# Interface edits in a nanobody designed against L-rhamnose mutarotase

## The starting interface

The starting design was a 117-residue nanobody (VHH) that sat across helices and adjoining loops of an L-rhamnose mutarotase from the FCB group of bacteria. All structures and binding changes were computed from predicted interfaces, and none was measured.

Target sequence: MRRVAWQMQVRKDRVEKYKEVHRNVWPELLAVLSKHGWHRYSIFMNKDAMVFGYFETDTDFQTALEGFASEEVTARWSEAVGDLVDIPEGTEPKDIIVELEEVFHLD

Starting nanobody sequence: QLQLVESGGGLVQAGGSLRLSCTASGSALVLGWFRQGPGKEREFVASIDVILGAKYYVDSVKGRFTISRDNAKNTLYLQMNSLKSEDTAVYYCAADRSGRRDDADHWGKGTRVTVSS

Co-folded model of the target and the binder:
Amino acid sequence: MRRVAWQMQVRKDRVEKYKEVHRNVWPELLAVLSKHGWHRYSIFMNKDAMVFGYFETDTDFQTALEGFASEEVTARWSEAVGDLVDIPEGTEPKDIIVELEEVFHLD
Amino acid sequence: QLQLVESGGGLVQAGGSLRLSCTASGSALVLGWFRQGPGKEREFVASIDVILGAKYYVDSVKGRFTISRDNAKNTLYLQMNSLKSEDTAVYYCAADRSGRRDDADHWGKGTRVTVSS
Repeated sequence: MRRVAWQMQVRKDRVEKYKEVHRNVWPELLAVLSKHGWHRYSIFMNKDAMVFGYFETDTDFQTALEGFASEEVTARWSEAVGDLVDIPEGTEPKDIIVELEEVFHLD
Repeated sequence: QLQLVESGGGLVQAGGSLRLSCTASGSALVLGWFRQGPGKEREFVASIDVILGAKYYVDSVKGRFTISRDNAKNTLYLQMNSLKSEDTAVYYCAADRSGRRDDADHWGKGTRVTVSS
């Protein structure tokens, strides 16, 4: 299992909506996450609305993300959550959801 | 393997409309369109981020062209309205697995668009 962490900025005026949509994630979306290797997956948020995701997978972040992106339900989920994300003008797509380097691990 | 196949090119009069399609086999994080006009270098036209649906356009086509995607059919579209002779080019479907908005690591063979004045 590979450990993956990522970060993304949520709009500060959308924090409560972000939390709300994640309290009742659609069963179909949960199924496609599991199908594409998003295991032991948690999302954490700090006081500045930056979110940090952690999950474990048999592949890597790129593969898991591409698998998730390929599902029809993902387009519907993007409509529900896409405008909650803070995307400054000029931000590259690759810099919106940014994979973090693992700097310490204890088994 | 990511494979990209364009269709929908043709001859159209200035002021007219045309819709390009691109069928993708495989997946990427950004899908887009580039074009190469006569005697010019290939230039970015439009792209879409697959995860969040953000759309990007070069300034010269903003308001005239619309990029869209049908995830169920894994098909990318470029609706081109109010066409000008300057839009004459070979249009390439493009994909970037690393998530760059106006660059690409995979290319289709292109479809020719000719706008007559």

Numbering is sequential along each chain and follows no antibody scheme. Binder L29, V50 and I51 covered a helical face formed by target L65, E66, F68 and A69, while binder L52 reached target V85 and I96. Target P93 was surrounded by binder V30, D49, Y56 and R101. The backbones of binder R97, G99 and R101 hydrogen-bonded to target Q62, K94 and E92, respectively.

Each candidate was made from and compared with the template, meaning the best design up to that point. All edits were in the binder.

## The hydrophobic face and its surroundings

The first candidate, L52→Y, was computed to be neutral, and the starting design remained the template. Tyrosine kept the leucine's contacts with target V85 and I96 and extended to M8 and I97, while binder A54 met target I87. However, binder D49 left target P93, and the backbone hydrogen bonds to target K94 and E92 disappeared. These losses may have offset the added packing.

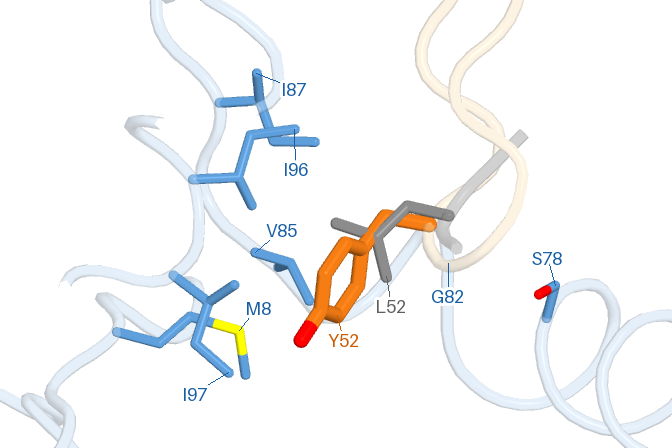
L52→Y, with the old side chain in gray, the new one in orange and target residues, including M8, V85, I96 and I97, in blue. Each close-up shows one of several predicted models, with close polar atoms joined by dashes; only those that persist from model to model count as bonds in the text.

I51→L was expected to leave affinity about the same and was not retained. Both isomers lay against target L65, F68 and A69 and kept the backbone hydrogen bond to target S78, suggesting that this patch accepted either branching pattern.

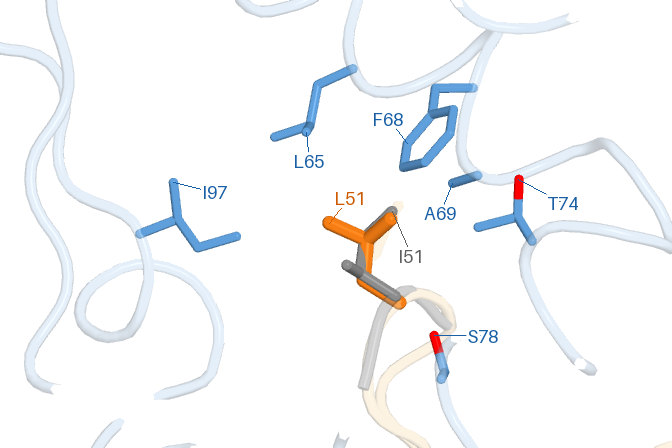
I51→L beside target L65, F68, A69 and S78.

R101→I was computed to be strongly unfavorable. Arginine had rested along target E92 and P93, with its backbone bonded to E92, whereas the isoleucine candidate could not be placed reliably. A short, branched hydrocarbon was probably a poor substitute for a flexible, positive side chain beside a glutamate.

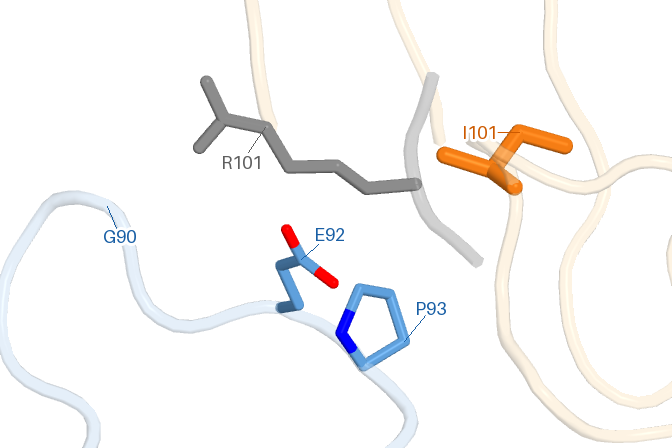
R101→I with target G90, E92 and P93.

The L31→M edit made no appreciable difference to predicted affinity and was set aside. Neither side chain touched the target consistently. Elsewhere, binder N71 gained hydrogen bonds to the backbone of target A69 and E71, and binder R101 lost its packing against target E92.

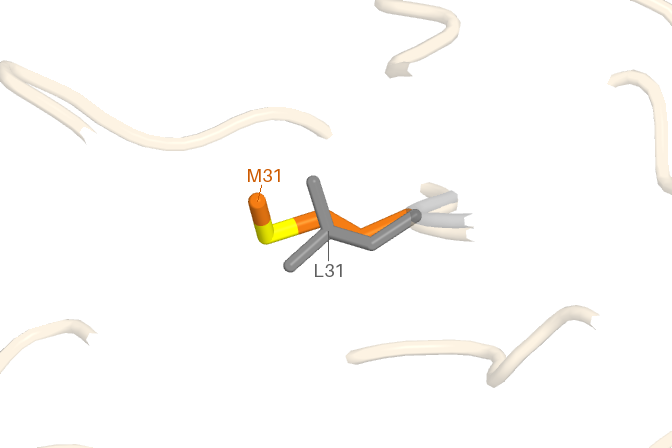
L31→M, with no target residue near enough to be drawn.

Combining I51→Q, G99→H and R101→Y was expected to reduce affinity sharply. The original residues had supplied packing on the helical face and backbone bonds to target S78, K94 and E92, and no dependable binding geometry emerged without them. A polar amide on a nonpolar patch was one plausible liability, but the edits were not separated.

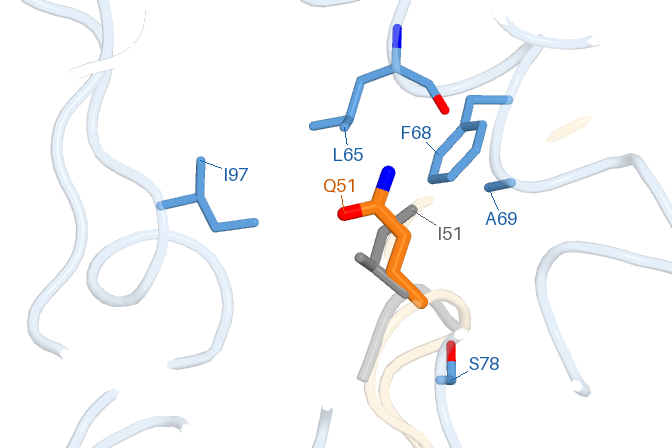
I51→Q overlaid on the template's pose, near target L65, F68, A69 and S78.

On its own, I51→Y was computed to be unfavorable. The nanobody shifted, and tyrosine met target L65, P93 and I97, giving up F68, A69 and the bond to S78. Binder L29 also lost target L65, and binder R101 no longer lay against target E92. Since leucine had been tolerated here, the ring was probably too bulky for the original seat.

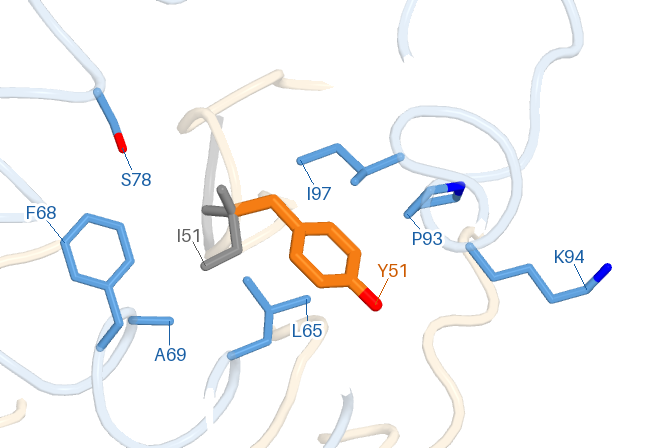
I51→Y among target L65, F68, A69, P93 and I97.

A candidate carrying L29→F, G99→F and R101→N was expected to reduce affinity greatly. Its placement was uncertain, so no new contacts could be compared with the template's packing on target L65 and E66 or its bonds to target K94 and E92. Loss of the positive side chain at binder position 101 may have contributed, although either new ring could also have mattered.

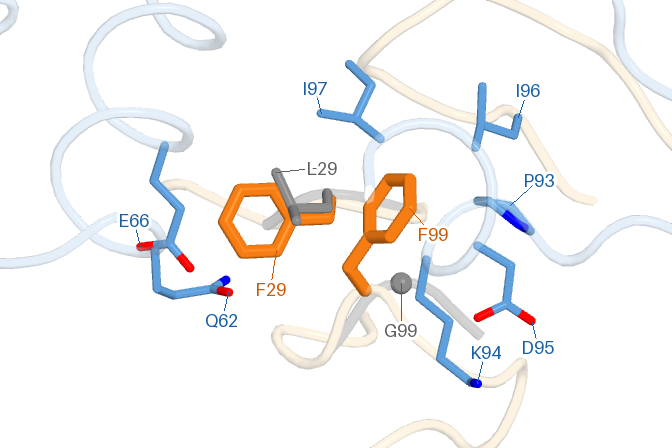
L29→F and G99→F superimposed on the template's pose, with target Q62, E66, P93, K94 and I97.

For L52→R, the computed effect was strongly unfavorable. Leucine had covered target V85 and I96, and the arginine candidate yielded no well-defined complex. Given the tolerance for tyrosine, the likely difficulty was the cost of burying a charge among hydrocarbon side chains, more than size alone.

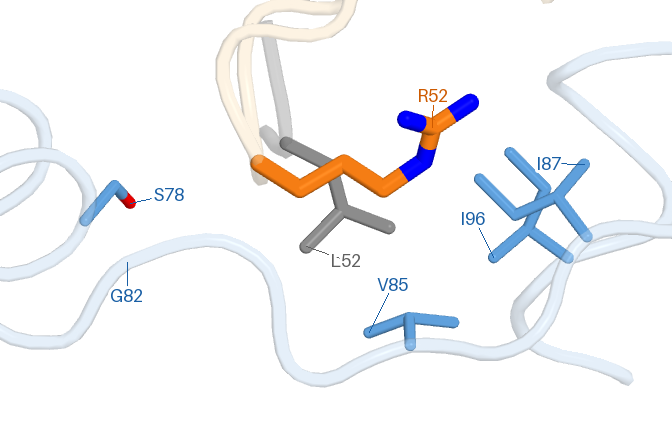
L52→R near target V85, I87 and I96.

L29→T was expected to reduce affinity, so the starting design was still the template. Leucine had spanned target L65 and E66, while threonine left the binding orientation unresolved. The shorter, more polar side chain presumably covered that stretch of helix less well.

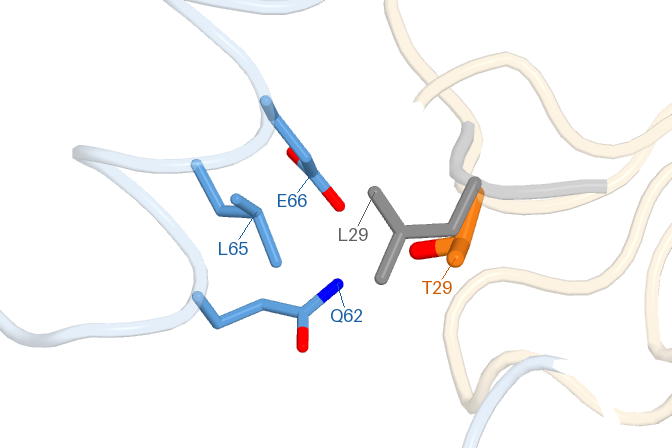
L29→T placed on the template's pose, beside target Q62, L65 and E66.

## Around target P93 and K94

Predicted affinity was essentially unchanged by V30→Y, which was not carried forward. Tyrosine contacted target P93, as valine had. The backbones of binder L52 and G53 gained bonds to target S78, and binder R97 gained packing on target Q62. In an apparently even exchange, binder D49 lost target P93, binder L52 lost target I96, and binder G99 lost its bond to target K94.

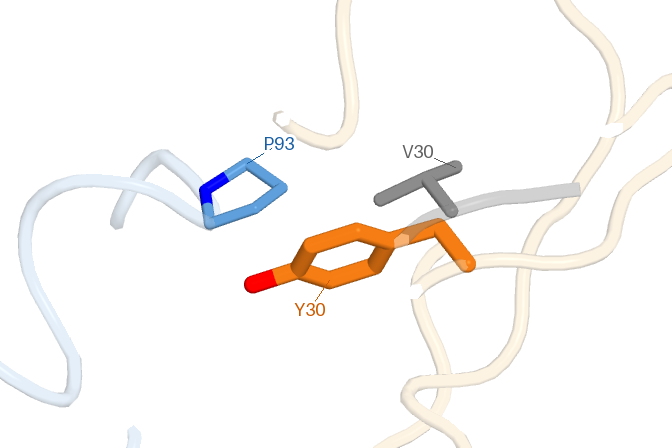
V30→Y next to target P93.

G99→W was computed to be favorable, and this candidate became the template. Glycine had offered only a backbone hydrogen bond to target K94. Tryptophan preserved it and added packing against target L65, P93, K94 and I97, so burial of this largely nonpolar surface plausibly explained the gain. Binder R101 also reached target G90, although binder V30 and L52 lost target P93 and V85, respectively.

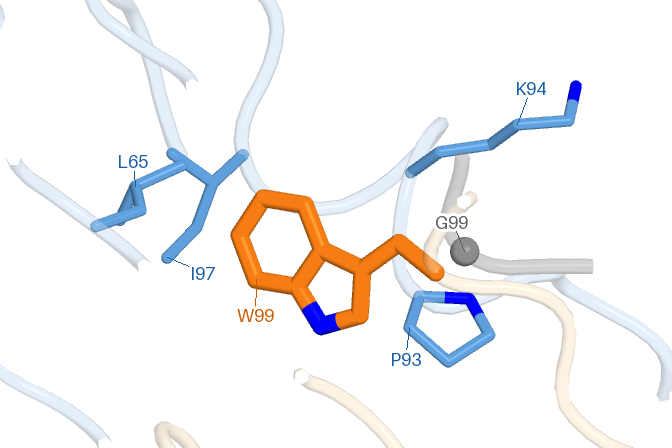
G99→W with target L65, P93, K94 and I97.

Together, L29→D, L52→K and R100→K were expected to reduce affinity severely. In the template, binder L52 lay on target I96 and I97, and binder R100 only grazed target E92 and P93. The candidate had no trustworthy pose. Replacing both leucines with charged residues seemed the likelier cause, consistent with the earlier single edits at those positions, but no individual effect was isolated.

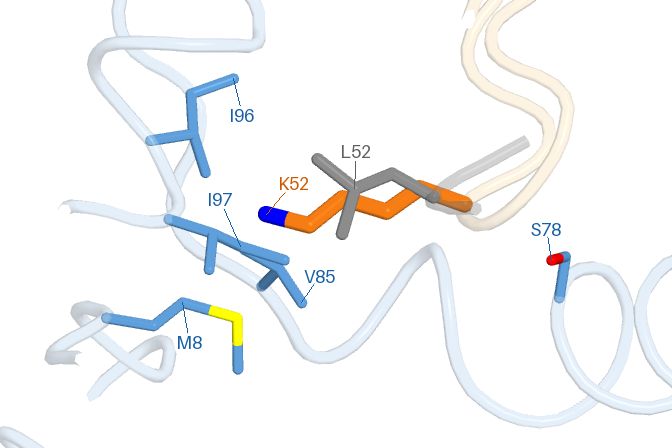
L52→K overlaid on the template's pose, among target M8, V85, I96 and I97.

The D49→W candidate was computed to be unfavorable. Tryptophan kept the aspartate's contact with target P93 and added I96 and I97, and other gains included a salt bridge between binder K62 and target E89. Yet binder I51, L52 and Y56 lost target F68, I96 and P93, respectively. The large ring may have gained its contacts by displacing neighbors that fitted better.

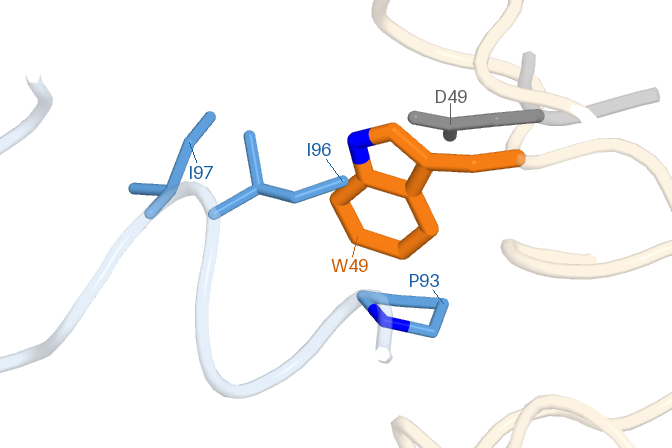
D49→W beside target P93, I96 and I97.

The combination of V50→L, S98→R and W99→G was expected to enhance affinity, and all three edits passed into the template. Binder V50 had packed on target A69 and bonded through its backbone to target S78, whereas leucine only brushed target A69 and T74. Binder position 98 stayed at the fringe of target K94. The restored glycine kept its backbone bond to K94 but gave up the tryptophan's packing.

Elsewhere, binder V30 and L52 regained target P93 and V85, and binder I51 lost its bond to target S78. These contacts did not clearly explain the improvement, and no single edit could be credited. In particular, the result did not show that glycine was itself preferable to tryptophan.

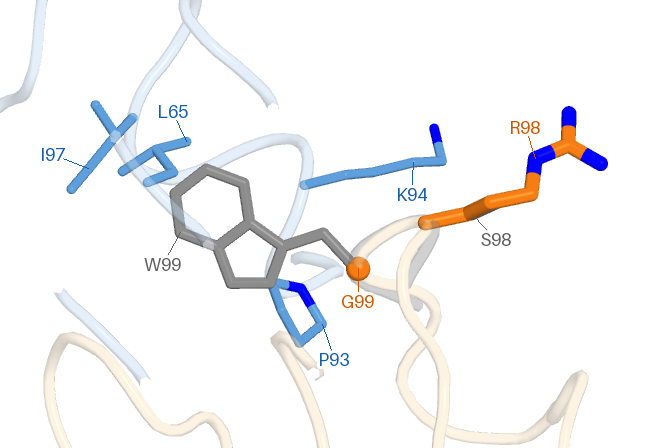
W99→G and S98→R with target L65, P93, K94 and I97.

R101→K was computed to be favorable and was incorporated into the template. Lysine kept the backbone bond to target E92 and lay against G90 and E92, where the template's arginine had lain against P93. Taken with the isoleucine result, this suggested that the site suited a long, positive side chain, with the slimmer lysine fitting the loop better. No salt bridge was seen at this position.

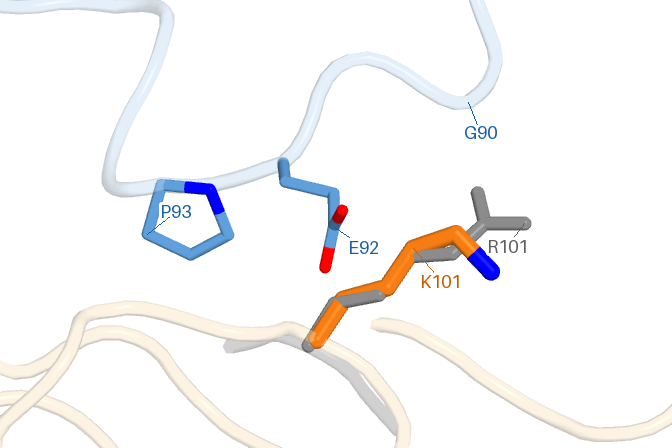
R101→K alongside target G90, E92 and P93.

## The periphery and the target helices

No meaningful change in affinity was expected from D103→E, and the template kept its aspartate. The edit lengthened the side chain without altering its charge, and neither version made lasting contact with the target.

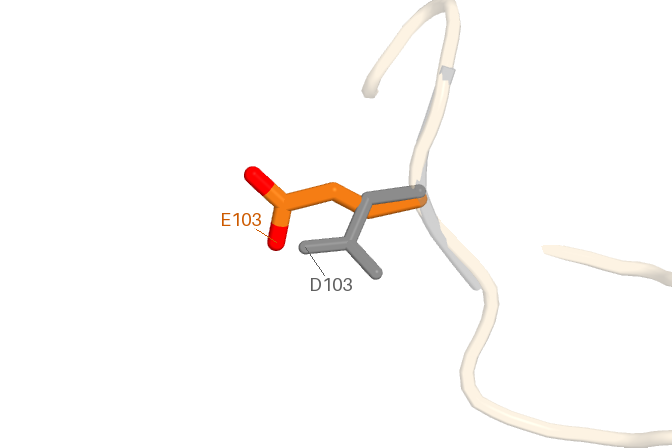
D103→E, with no target residue within drawing range.

L50→N was computed to be strongly unfavorable. Both side chains made only glancing contact with target A69, but the neighboring binder I51 moved from target L65 and A69 to P93 and I96, regaining its bond to S78. Binder Y56 also lost a hydrogen bond to the backbone of target T91. A nonpolar residue at position 50, whether valine or leucine, may therefore have helped to hold the binder loop in place.

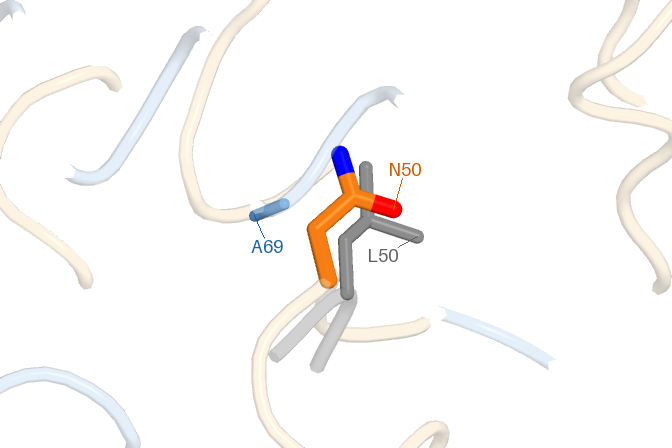
L50→N near target A69.

With G53→Y, the computed effect was neutral, and the edit was not kept. Glycine had scarcely reached target S78, whereas tyrosine rested on target A75 and S78. The contacts did not reveal why this added packing brought no benefit.

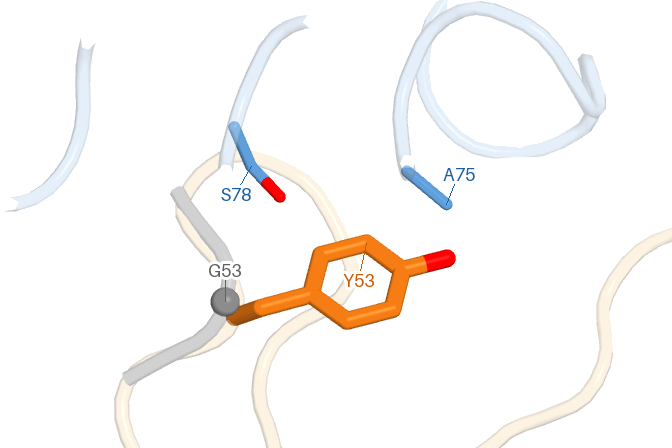
G53→Y beside target A75 and S78.

A candidate with S27→D, D49→L and R97→K was expected to reduce affinity markedly. Each new residue kept its predecessor's contacts: binder D27 with target E66, binder L49 with target P93, and binder K97 with target Q62 and E66, including a salt bridge to the latter. Backbone bonds formed to target S70 and S78, but binder V30 lost target P93 and binder G99 lost its bond to target K94. Repulsion between the new aspartate and target E66 was a possible cause, inseparable here from the other edits.

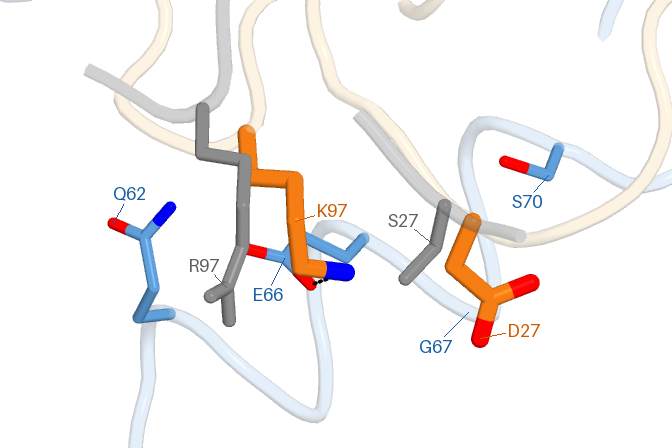
R97→K and S27→D with target Q62, E66, G67 and S70.

## The whole interface

The best design overall was the template that followed R101→K. It differed from the start by V50→L, S98→R and R101→K, with glycine again at position 99. Its interface was predicted with confidence, and its binding was computed to be far more favorable than that of the starting design.

Final nanobody sequence: QLQLVESGGGLVQAGGSLRLSCTASGSALVLGWFRQGPGKEREFVASIDLILGAKYYVDSVKGRFTISRDNAKNTLYLQMNSLKSEDTAVYYCAADRRGRKDDADHWGKGTRVTVSS

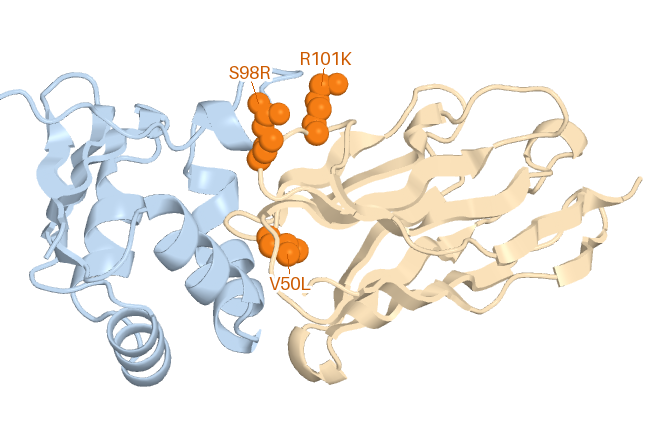
The final complex, with the target in pale blue, the binder in pale orange and the side chains that differ from the start as orange spheres.

The predictions favored a nonpolar center of moderate bulk, with binder L29 on target L65 and E66, binder I51 on target L65 and A69, and binder L52 on target V85 and I97. Leucine was tolerated at binder position 51 and tyrosine at 52, while position 50 appeared to need a hydrophobic side chain despite little direct contact. Binder V30, D49 and Y56 enclosed target P93, with the tyrosine also bonding to the backbone of target T91.

Around that center, the favored designs placed long, positive side chains beside the target's glutamates: binder R97 at target E66, and lysine in preference to arginine at binder position 101 beside target E92. Every template retained the backbone bond from binder position 99 to target K94, through either glycine or tryptophan. The predictions argued against threonine at binder position 29, asparagine at 50, a positive charge at 52, isoleucine at 101, and large rings at 49 or 51. Added contacts were no guarantee of better computed binding, particularly when established ones were lost in return.